Engineer: The binder covers an acidic helix, a short strand and the neighbouring loops of its target, a DUF5959 family protein from Streptomyces.

The target sequence is: MELVRFEGAGSSVVVRVTGWEGEWFDGEIVVRSGFVEGRVRVGGSREDLEEWGALLDVLEDEEAYEDDDGEVFVGDWPREGRTAYLRVAAEDPLVVEVRDAPGTGICVRVPFALGEEWVSEARERWEAVRGPLSVVGSTLG

The starting design, a 79-residue minibinder, is: SFLDRVRELGVEPNFILPRKKNLILVARHPYKPGVVLTIKRLKSEEGVTYKVSALGSDEIYTAKSEDDFIKILDEVINQ

Backbone model:
């Protein structure tokens, strides 16, 4: 199940969730860009997922965008899995880094120009992943 | 700086969204697991407004100065 997708100009960076164990998700980051193709394990917590949701809330906020043709955000995600992660840099165009710091130490940088539908599509993906967790989160409590 | 004062309360932003006039921060609550805070500094011709809210809450706390906002933020995280 895709949680994050950056795509454009024949390149992609995708975070797929493949399973859950308690409060933790497991998955992979898949990179395809030019001569680079790869997969690395990614993991994170329910809190990482909620942070992503909060980021989407901000990106959807018309008040935050009304005065700016604002680019994107800066940050590392997910943070708790001690696995590979994404670093988003506010460059022009936006750069997504896939960083395997705890493993190989390899970093792949891929530039993207996000389409107008990126945020709404990201919201839909997030809701699809979070839906099953919402039930589990209520019982854990 | 404003960011320095936020960090001094133990609030470490995970996402920073700098805009031409505005600054938005997404951070975990320092004391309550699973709570995510959104902090906004919104600049307009009428002045600067500071807001903090938690994900999933309807409660929004607002101030018109940095000093008042830091005081409010401290209160909010210690509730």
């Amino acid at each position: 199940m895709e949680l994050v997708r950056f795509e454009g100009a024949g390149s992609s960076v995708v975070v797929r969730v493949t399973g859950w164990e308690g409060e933790w998700f497991d998955g992979e980051i898949v990179v395809r860009s030019g001569f680079v193709e790869g997969r690395v394990r990614v993991g994170g917590s329910r809190e990482d997922l909620e942070e992503w949701g909060a980021l989407l809330d901000v990106l959807e906020d018309e008040e935050a965008y009304e005065d700016d043709d604002g680019e994107v955000f800066v940050g590392d995600w997910p943070r708790e899995g001690r696995t590979a992660y994404l670093r988003v840099a506010a460059e022009d165009p936006l750069v997504v880094e896939v960083r395997d710091a705890p493993g190989t130490g390899i970093c792949v940088r891929v530039p993207f120009a996000l389409g107008e539908e990126w945020v709404s599509e990201a919201r839909e993906r997030w809701e699809a992943v979070r839906g099953p967790l919402s039930v589990v989160g209520s019982t854990l409590g | 700086s404003f960011l320095d004062r936020v960090r001094e309360l133990g609030v470490e932003p995970n996402f920073i969204l700098p805009r031409k006039k505005n600054l938005i921060l997404v951070a975990r609550h320092p004391y309550k697991p699973g709570v995510v805070l959104t902090i906004k500094r919104l600049k307009s011709e009428e002045g600067v407004t500071y807001k903090v809210s938690a994900l999933g809450s309807d409660e929004i706390y607002t101030a018109k100065s940095e000093d008042d906002f830091i005081k409010i933020l401290d209160e909010v995280i210690n509730q």

Analyst: All the structures and outcomes here are computed, and none has been checked by experiment.

Engineer: Binder Ile16, in the first strand, makes a backbone-to-backbone hydrogen bond with target Val74. Is I16N likely to strengthen binding?

Analyst: No, the prediction is weaker binding, with no reliable pose. Asparagine has the same backbone groups but favors strands less, which may loosen the pairing.

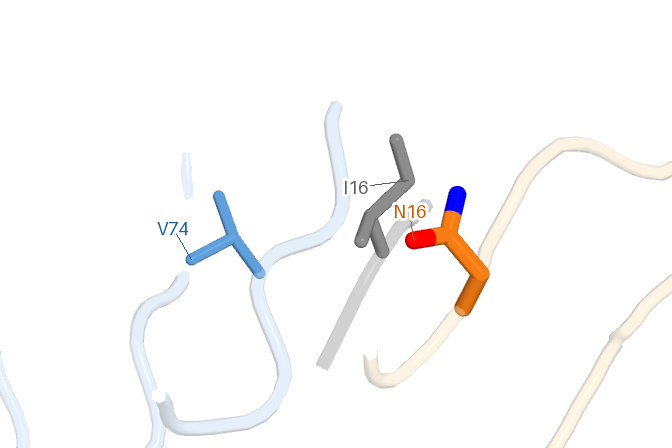
I16N beside target Val74, with the old side chain gray, the new one orange and target residues blue. Each close-up shows one of several predicted models, with close polar atoms joined by dashes; a bond that most other predictions lack is treated as absent in the text.

Engineer: Binder Phe15 packs against target Glu51, Trp52, Leu55, Phe73, Gly75 and Trp77. Is the F15T variant a stronger binder than the running best?

Analyst: No, it is predicted to be far weaker, and its placement is uncertain. Threonine is probably too small to fill this largely hydrophobic pocket.

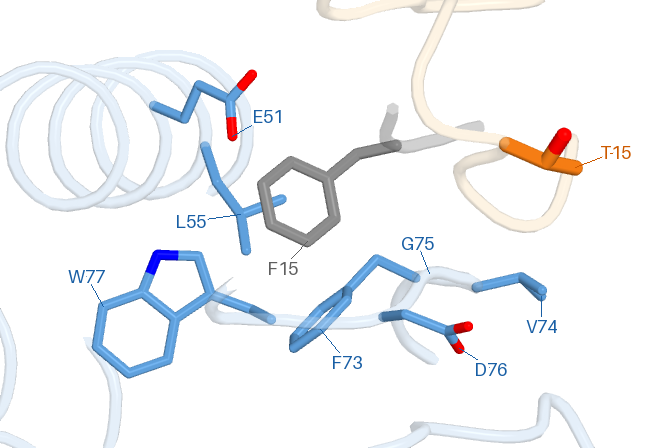
F15T laid onto the earlier pose, near target Leu55, Phe73 and Trp77.

Engineer: Binder Arg28, in the second strand, forms salt bridges with target Glu47, Asp48, Glu51 and Glu80. If the binder carried R28Y, would binding get stronger?

Analyst: No, modelled binding would weaken sharply, leaving no dependable pose. Tyrosine brings bulk but no positive charge, which this acidic cluster probably needs.

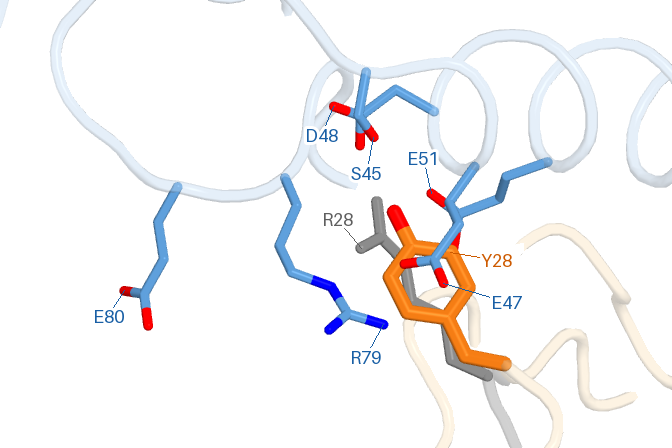
R28Y among target Glu47, Asp48, Glu51 and Glu80.

Engineer: How does predicted affinity change with R28Q, at the same salt-bridging arginine?

Analyst: It falls steeply, and the binder cannot be placed with confidence. Glutamine can donate hydrogen bonds, but those apparently cannot replace the charge.

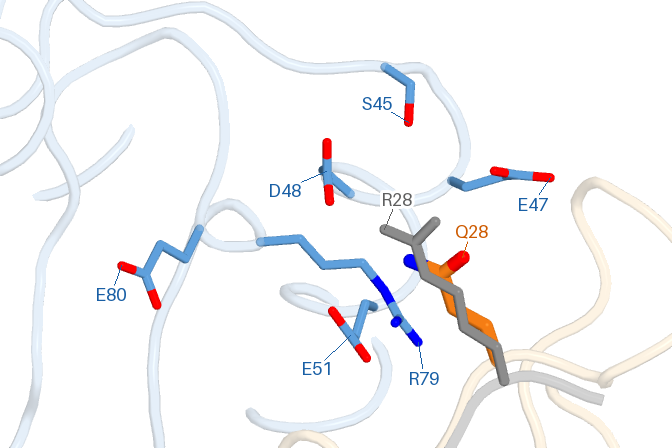
R28Q among target Glu47, Asp48, Glu51 and Glu80.

Engineer: Back in the pocket that binder Phe15 fills, is the effect of F15L positive, negative or null?

Analyst: Strongly negative in the prediction, with no trustworthy pose. Hydrophobicity alone seems insufficient, and the pocket probably needs the broad, flat ring.

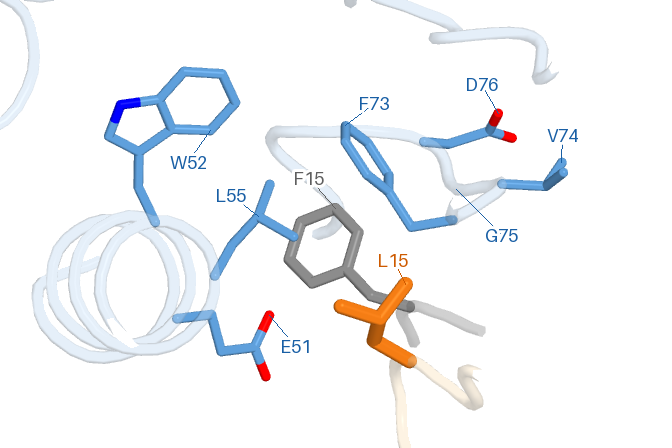
F15L near target Trp52, Leu55 and Phe73.

Engineer: Suppose R28P replaced the binder arginine facing the acidic cluster. What would happen to binding?

Analyst: It is expected to weaken greatly, and no convincing pose emerges. Proline removes the charge and may also distort the strand.

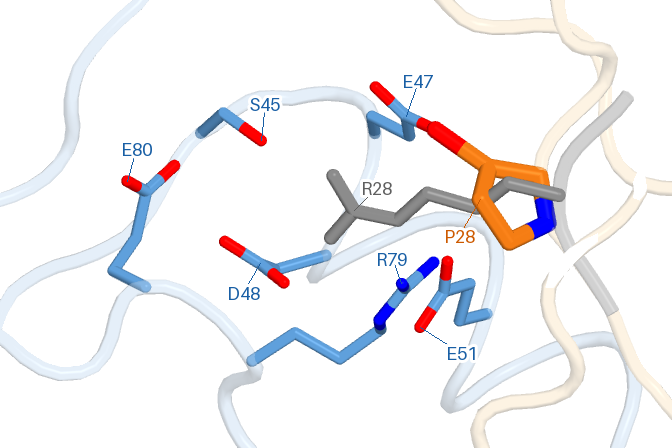
R28P near target Glu47, Asp48, Glu51 and Glu80.

Engineer: Binder Leu17, in the first strand, rests on target Leu55, Val58, Leu59 and Phe73. Is L17E likely to strengthen binding?

Analyst: No, predicted binding is much weaker, without a reliable pose. Burying a carboxylate in this hydrophobic patch is probably costly.

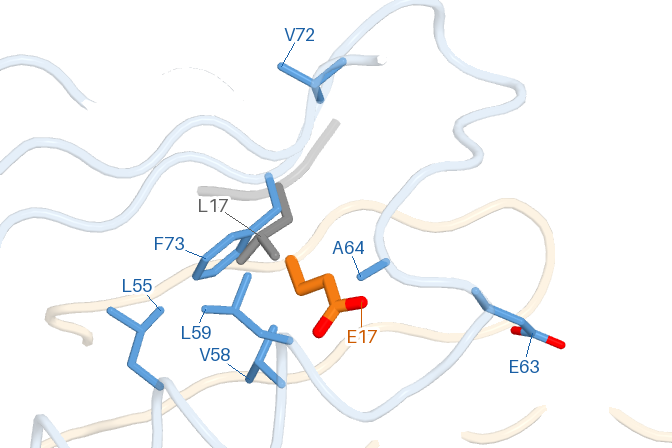
L17E near target Leu55, Val58, Leu59 and Phe73.

Engineer: I16F changes the binder residue whose backbone pairs with target Val74. Is that variant stronger than the running best?

Analyst: No, it is computed to be weaker, and its pose is uncertain. A backbone contact does not explain this, though isoleucine's branched shape may support the strand better than either replacement.

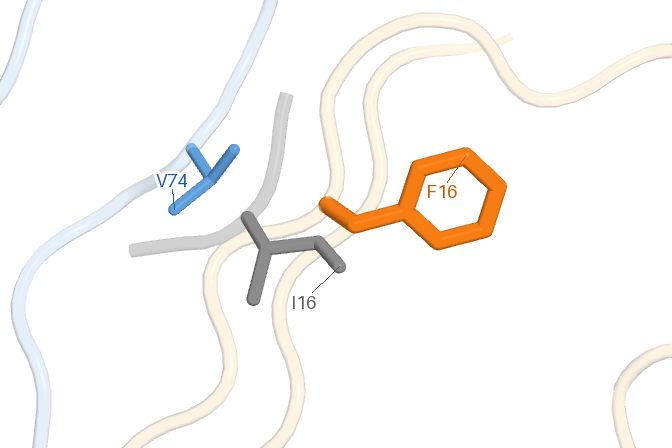
I16F beside target Val74.

Engineer: Binder Asn22, at the start of the second strand, only grazes target Glu63, Ala64 and Asp67. Would N22F make binding stronger?

Analyst: No, modelled binding would weaken severely, with no dependable placement. Such light contacts hardly explain that, but a large ring may suit neither the local backbone nor the acidic surroundings.

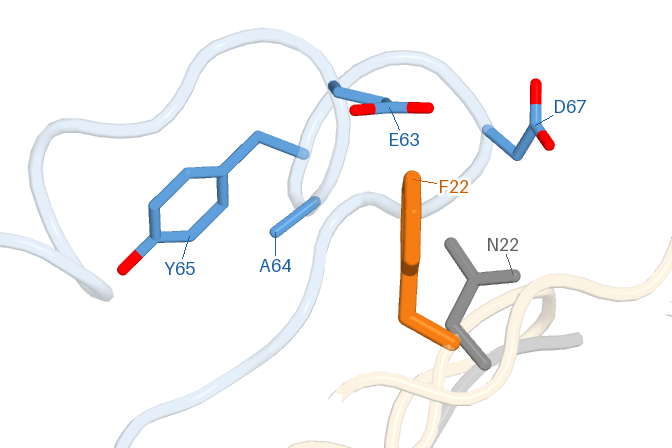
N22F laid onto the earlier pose, near target Glu63, Ala64 and Asp67.

Engineer: What does L17W do to predicted affinity, given binder Leu17's place on the hydrophobic patch?

Analyst: It holds steady, so leucine stays. Tryptophan packs on target Val58, Leu59, Ala64, Phe73 and Ala90 and hydrogen-bonds to the Ala64 backbone, while binder Pro18 and Lys20 gain contacts. However, binder Ile16 and Arg19 lose their bonds to the backbone of target Val74 and Val72, and binder Phe15 loses target Trp52. The gains and losses seem to cancel.

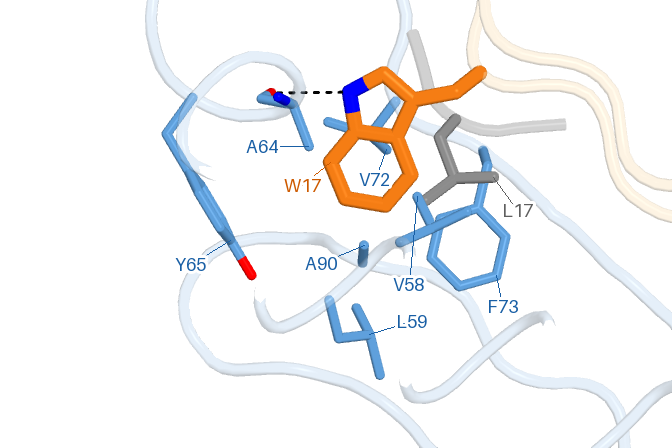
L17W near target Val58, Leu59, Ala64, Phe73 and Ala90.

Engineer: Binder Lys20, in a loop, just brushes target Asp68. Is the effect of K20R positive, negative or null?

Analyst: Null in the prediction, so it is not kept. Arginine brushes target Asp67 instead, and swapping one loosely engaged positive side chain for another probably matters little.

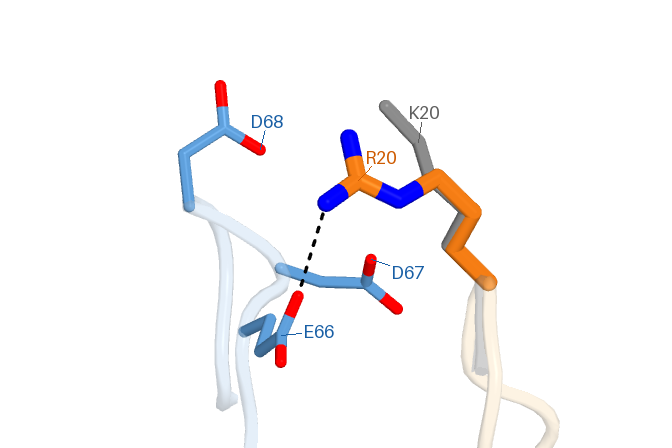
K20R near target Glu66, Asp67 and Asp68.

Engineer: Suppose R28E were introduced where the binder's arginine bridges the target's acids. What would happen?

Analyst: Predicted binding would drop drastically, with no credible pose. Reversing the charge presumably turns attraction into repulsion.

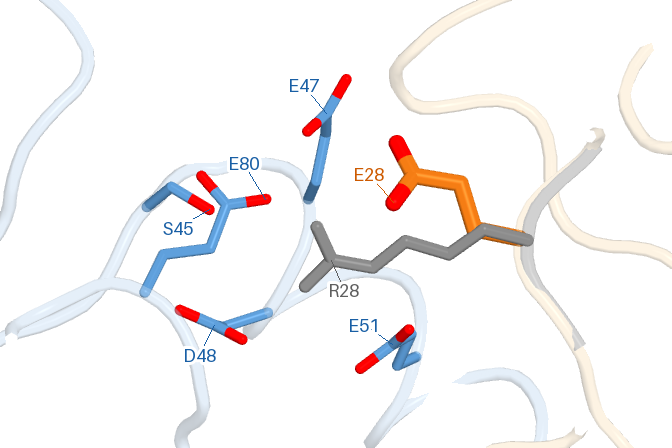
R28E laid onto the earlier pose, near target Glu47, Asp48, Glu51 and Glu80.

Engineer: The binder's own Leu55, in a loop, packs against target Glu50. Is L55F likely to strengthen binding?

Analyst: Yes, predicted binding improves, and this design becomes the running best. Phenylalanine keeps target Glu50 and also reaches Gly53, Ala54, Asp57 and Trp126. The small glycine and alanine probably leave a flat stretch of helix that a ring covers well.

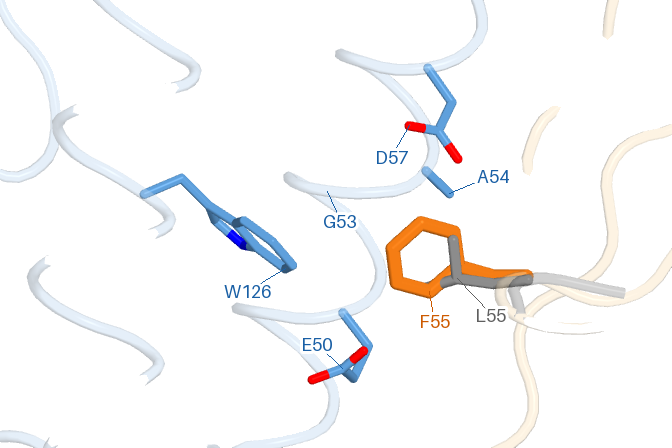
L55F against target Glu50, Gly53, Ala54, Asp57 and Trp126.

Engineer: With L55F in place, binder Leu17 still lies on target Leu55, Val58, Leu59 and Phe73. Is the L17Y variant stronger than the running best?

Analyst: No, it is predicted to be weaker. Tyrosine packs on target Ala64 and Val72 and hydrogen-bonds to the Ala64 backbone. Binder Arg19 and Lys20 pick up target Asp67, but Arg19 loses its bond to target Val72. The likely cost is leaving the hydrophobic patch, most of which tryptophan still covers.

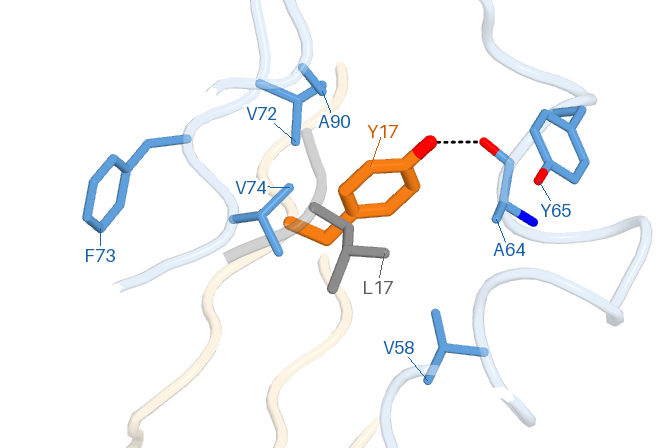
L17Y near target Val58, Ala64, Val72 and Phe73.

Engineer: In this running best, binder Arg28 keeps its salt bridges but also lies near the positively charged target Arg79. Would R28E strengthen binding here?

Analyst: No, modelled binding again weakens sharply, and the pose is unreliable. Any attraction to target Arg79 is probably outweighed by the surrounding acids.

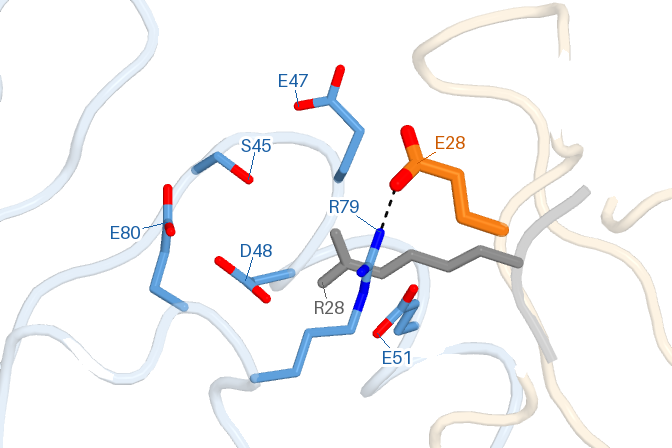
R28E near target Glu47, Asp48, Glu51, Arg79 and Glu80.

Engineer: Binder His29, in a loop, has no consistent contact with the target. How does H29N change predicted affinity?

Analyst: It rises, making L55F+H29N the running best. Asn29 has no consistent contact either. Elsewhere, binder Arg19 now packs on target Ala64, and binder Asn22 hydrogen-bonds to target Glu66 and the Glu63 backbone. The effect appears indirect, and the contacts do not show how it arises.

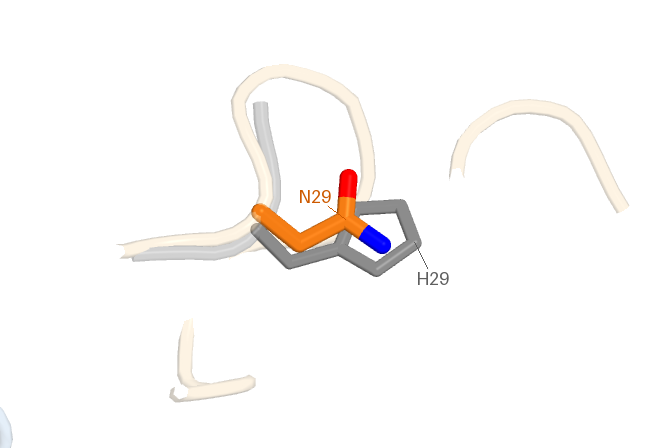
H29N, with no target residue close enough to be drawn.

Engineer: Binder Lys40, in the third strand, forms salt bridges with target Asp61 and Glu63. Is the effect of K40E positive, negative or null?

Analyst: Negative in the prediction. Glutamate loses those bridges and merely skims target Tyr65. Binder Asn14 and Arg19 find new contacts, but Arg19 loses target Ala64, and binder Asn22 loses its bond to target Glu63. The reversed charge probably pushes this acidic stretch away.

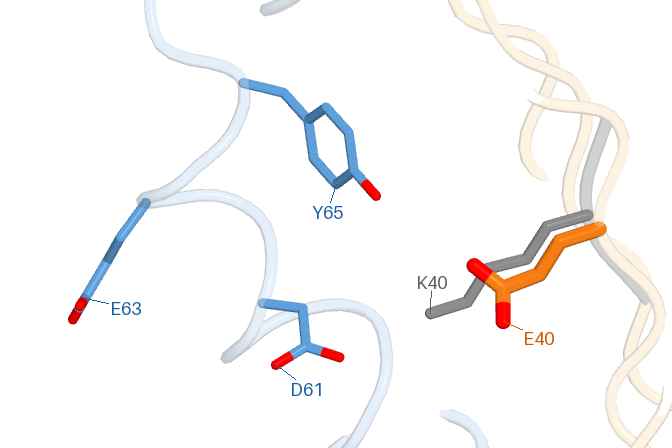
K40E near target Asp61, Glu63 and Tyr65.

Engineer: Binder Val35, in a loop, has only glancing contact with target Glu47. Suppose V35E were introduced. What would happen to binding?

Analyst: Little change is expected, so valine stays. Glutamate is just as loosely in touch with target Glu47, probably too peripheral for its charge to matter.

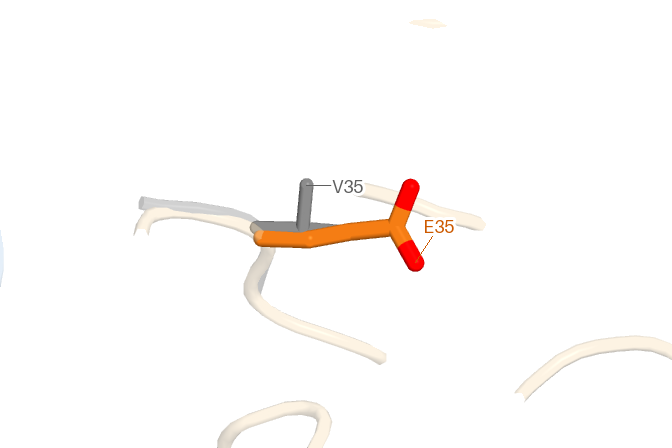
V35E, with no target residue close enough to be drawn.

Engineer: Binder Phe15 still sits among target Glu51, Trp52, Leu55, Phe73, Gly75 and Trp77. Is F15Y likely to strengthen binding?

Analyst: No, predicted binding is far weaker. Tyrosine keeps target Glu51, Leu55 and Gly75 but loses the aromatic partners. Binder Lys20 gains a salt bridge to target Asp68, while binder Arg19, Asn22 and Val26 lose contacts. The pocket probably cannot accommodate the added hydroxyl.

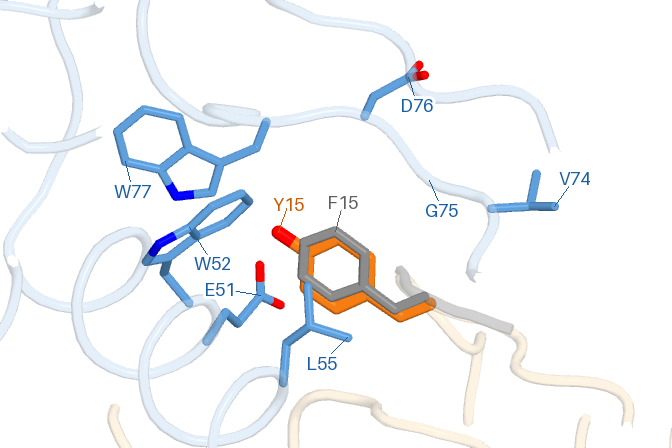
F15Y near target Glu51, Trp52, Leu55, Gly75 and Trp77.

Engineer: Which design is best overall?

Analyst: It is L55F+H29N, which has a confidently modelled interface and is predicted to bind far better than the starting design.

Its sequence is: SFLDRVRELGVEPNFILPRKKNLILVARNPYKPGVVLTIKRLKSEEGVTYKVSAFGSDEIYTAKSEDDFIKILDEVINQ

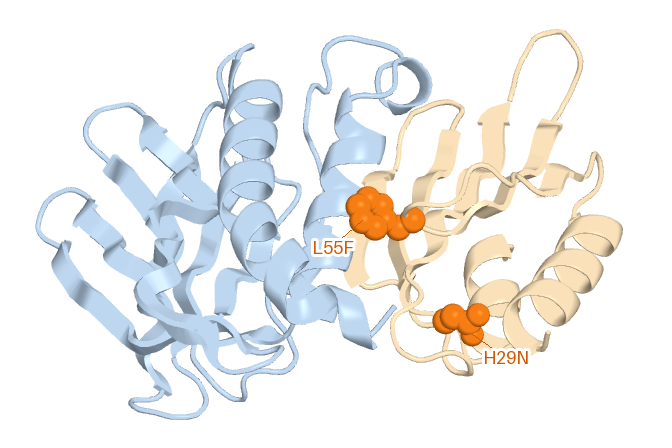
The whole final complex, with the target pale blue, the binder pale orange and the side chains that differ from the start as orange spheres.

Engineer: What does this target want from a binder?

Analyst: The predictions favor a hydrophobic first strand flanked by positive charges. On the binder, that means Phe15 in the pocket by target Trp52, Phe73 and Trp77, Ile16 pairing with target Val74, and Leu17 on the patch around target Val58 and Leu59, where tryptophan does about as well. Binder Arg28 should face target Glu47, Asp48, Glu51 and Glu80, and binder Lys40 should face target Asp61 and Glu63. Binder Phe55 adds packing on the helix, and Asn29 seems to help indirectly.

The predictions disfavor a smaller or hydroxyl-bearing side chain at binder position 15, asparagine or phenylalanine at 16, glutamate or tyrosine at 17, and phenylalanine in place of the hydrogen-bonding Asn22. They also argue against losing the positive charge at 28 or reversing it at 40. Binder positions 20 and 35 tolerate the substitutions tried, without a predicted gain.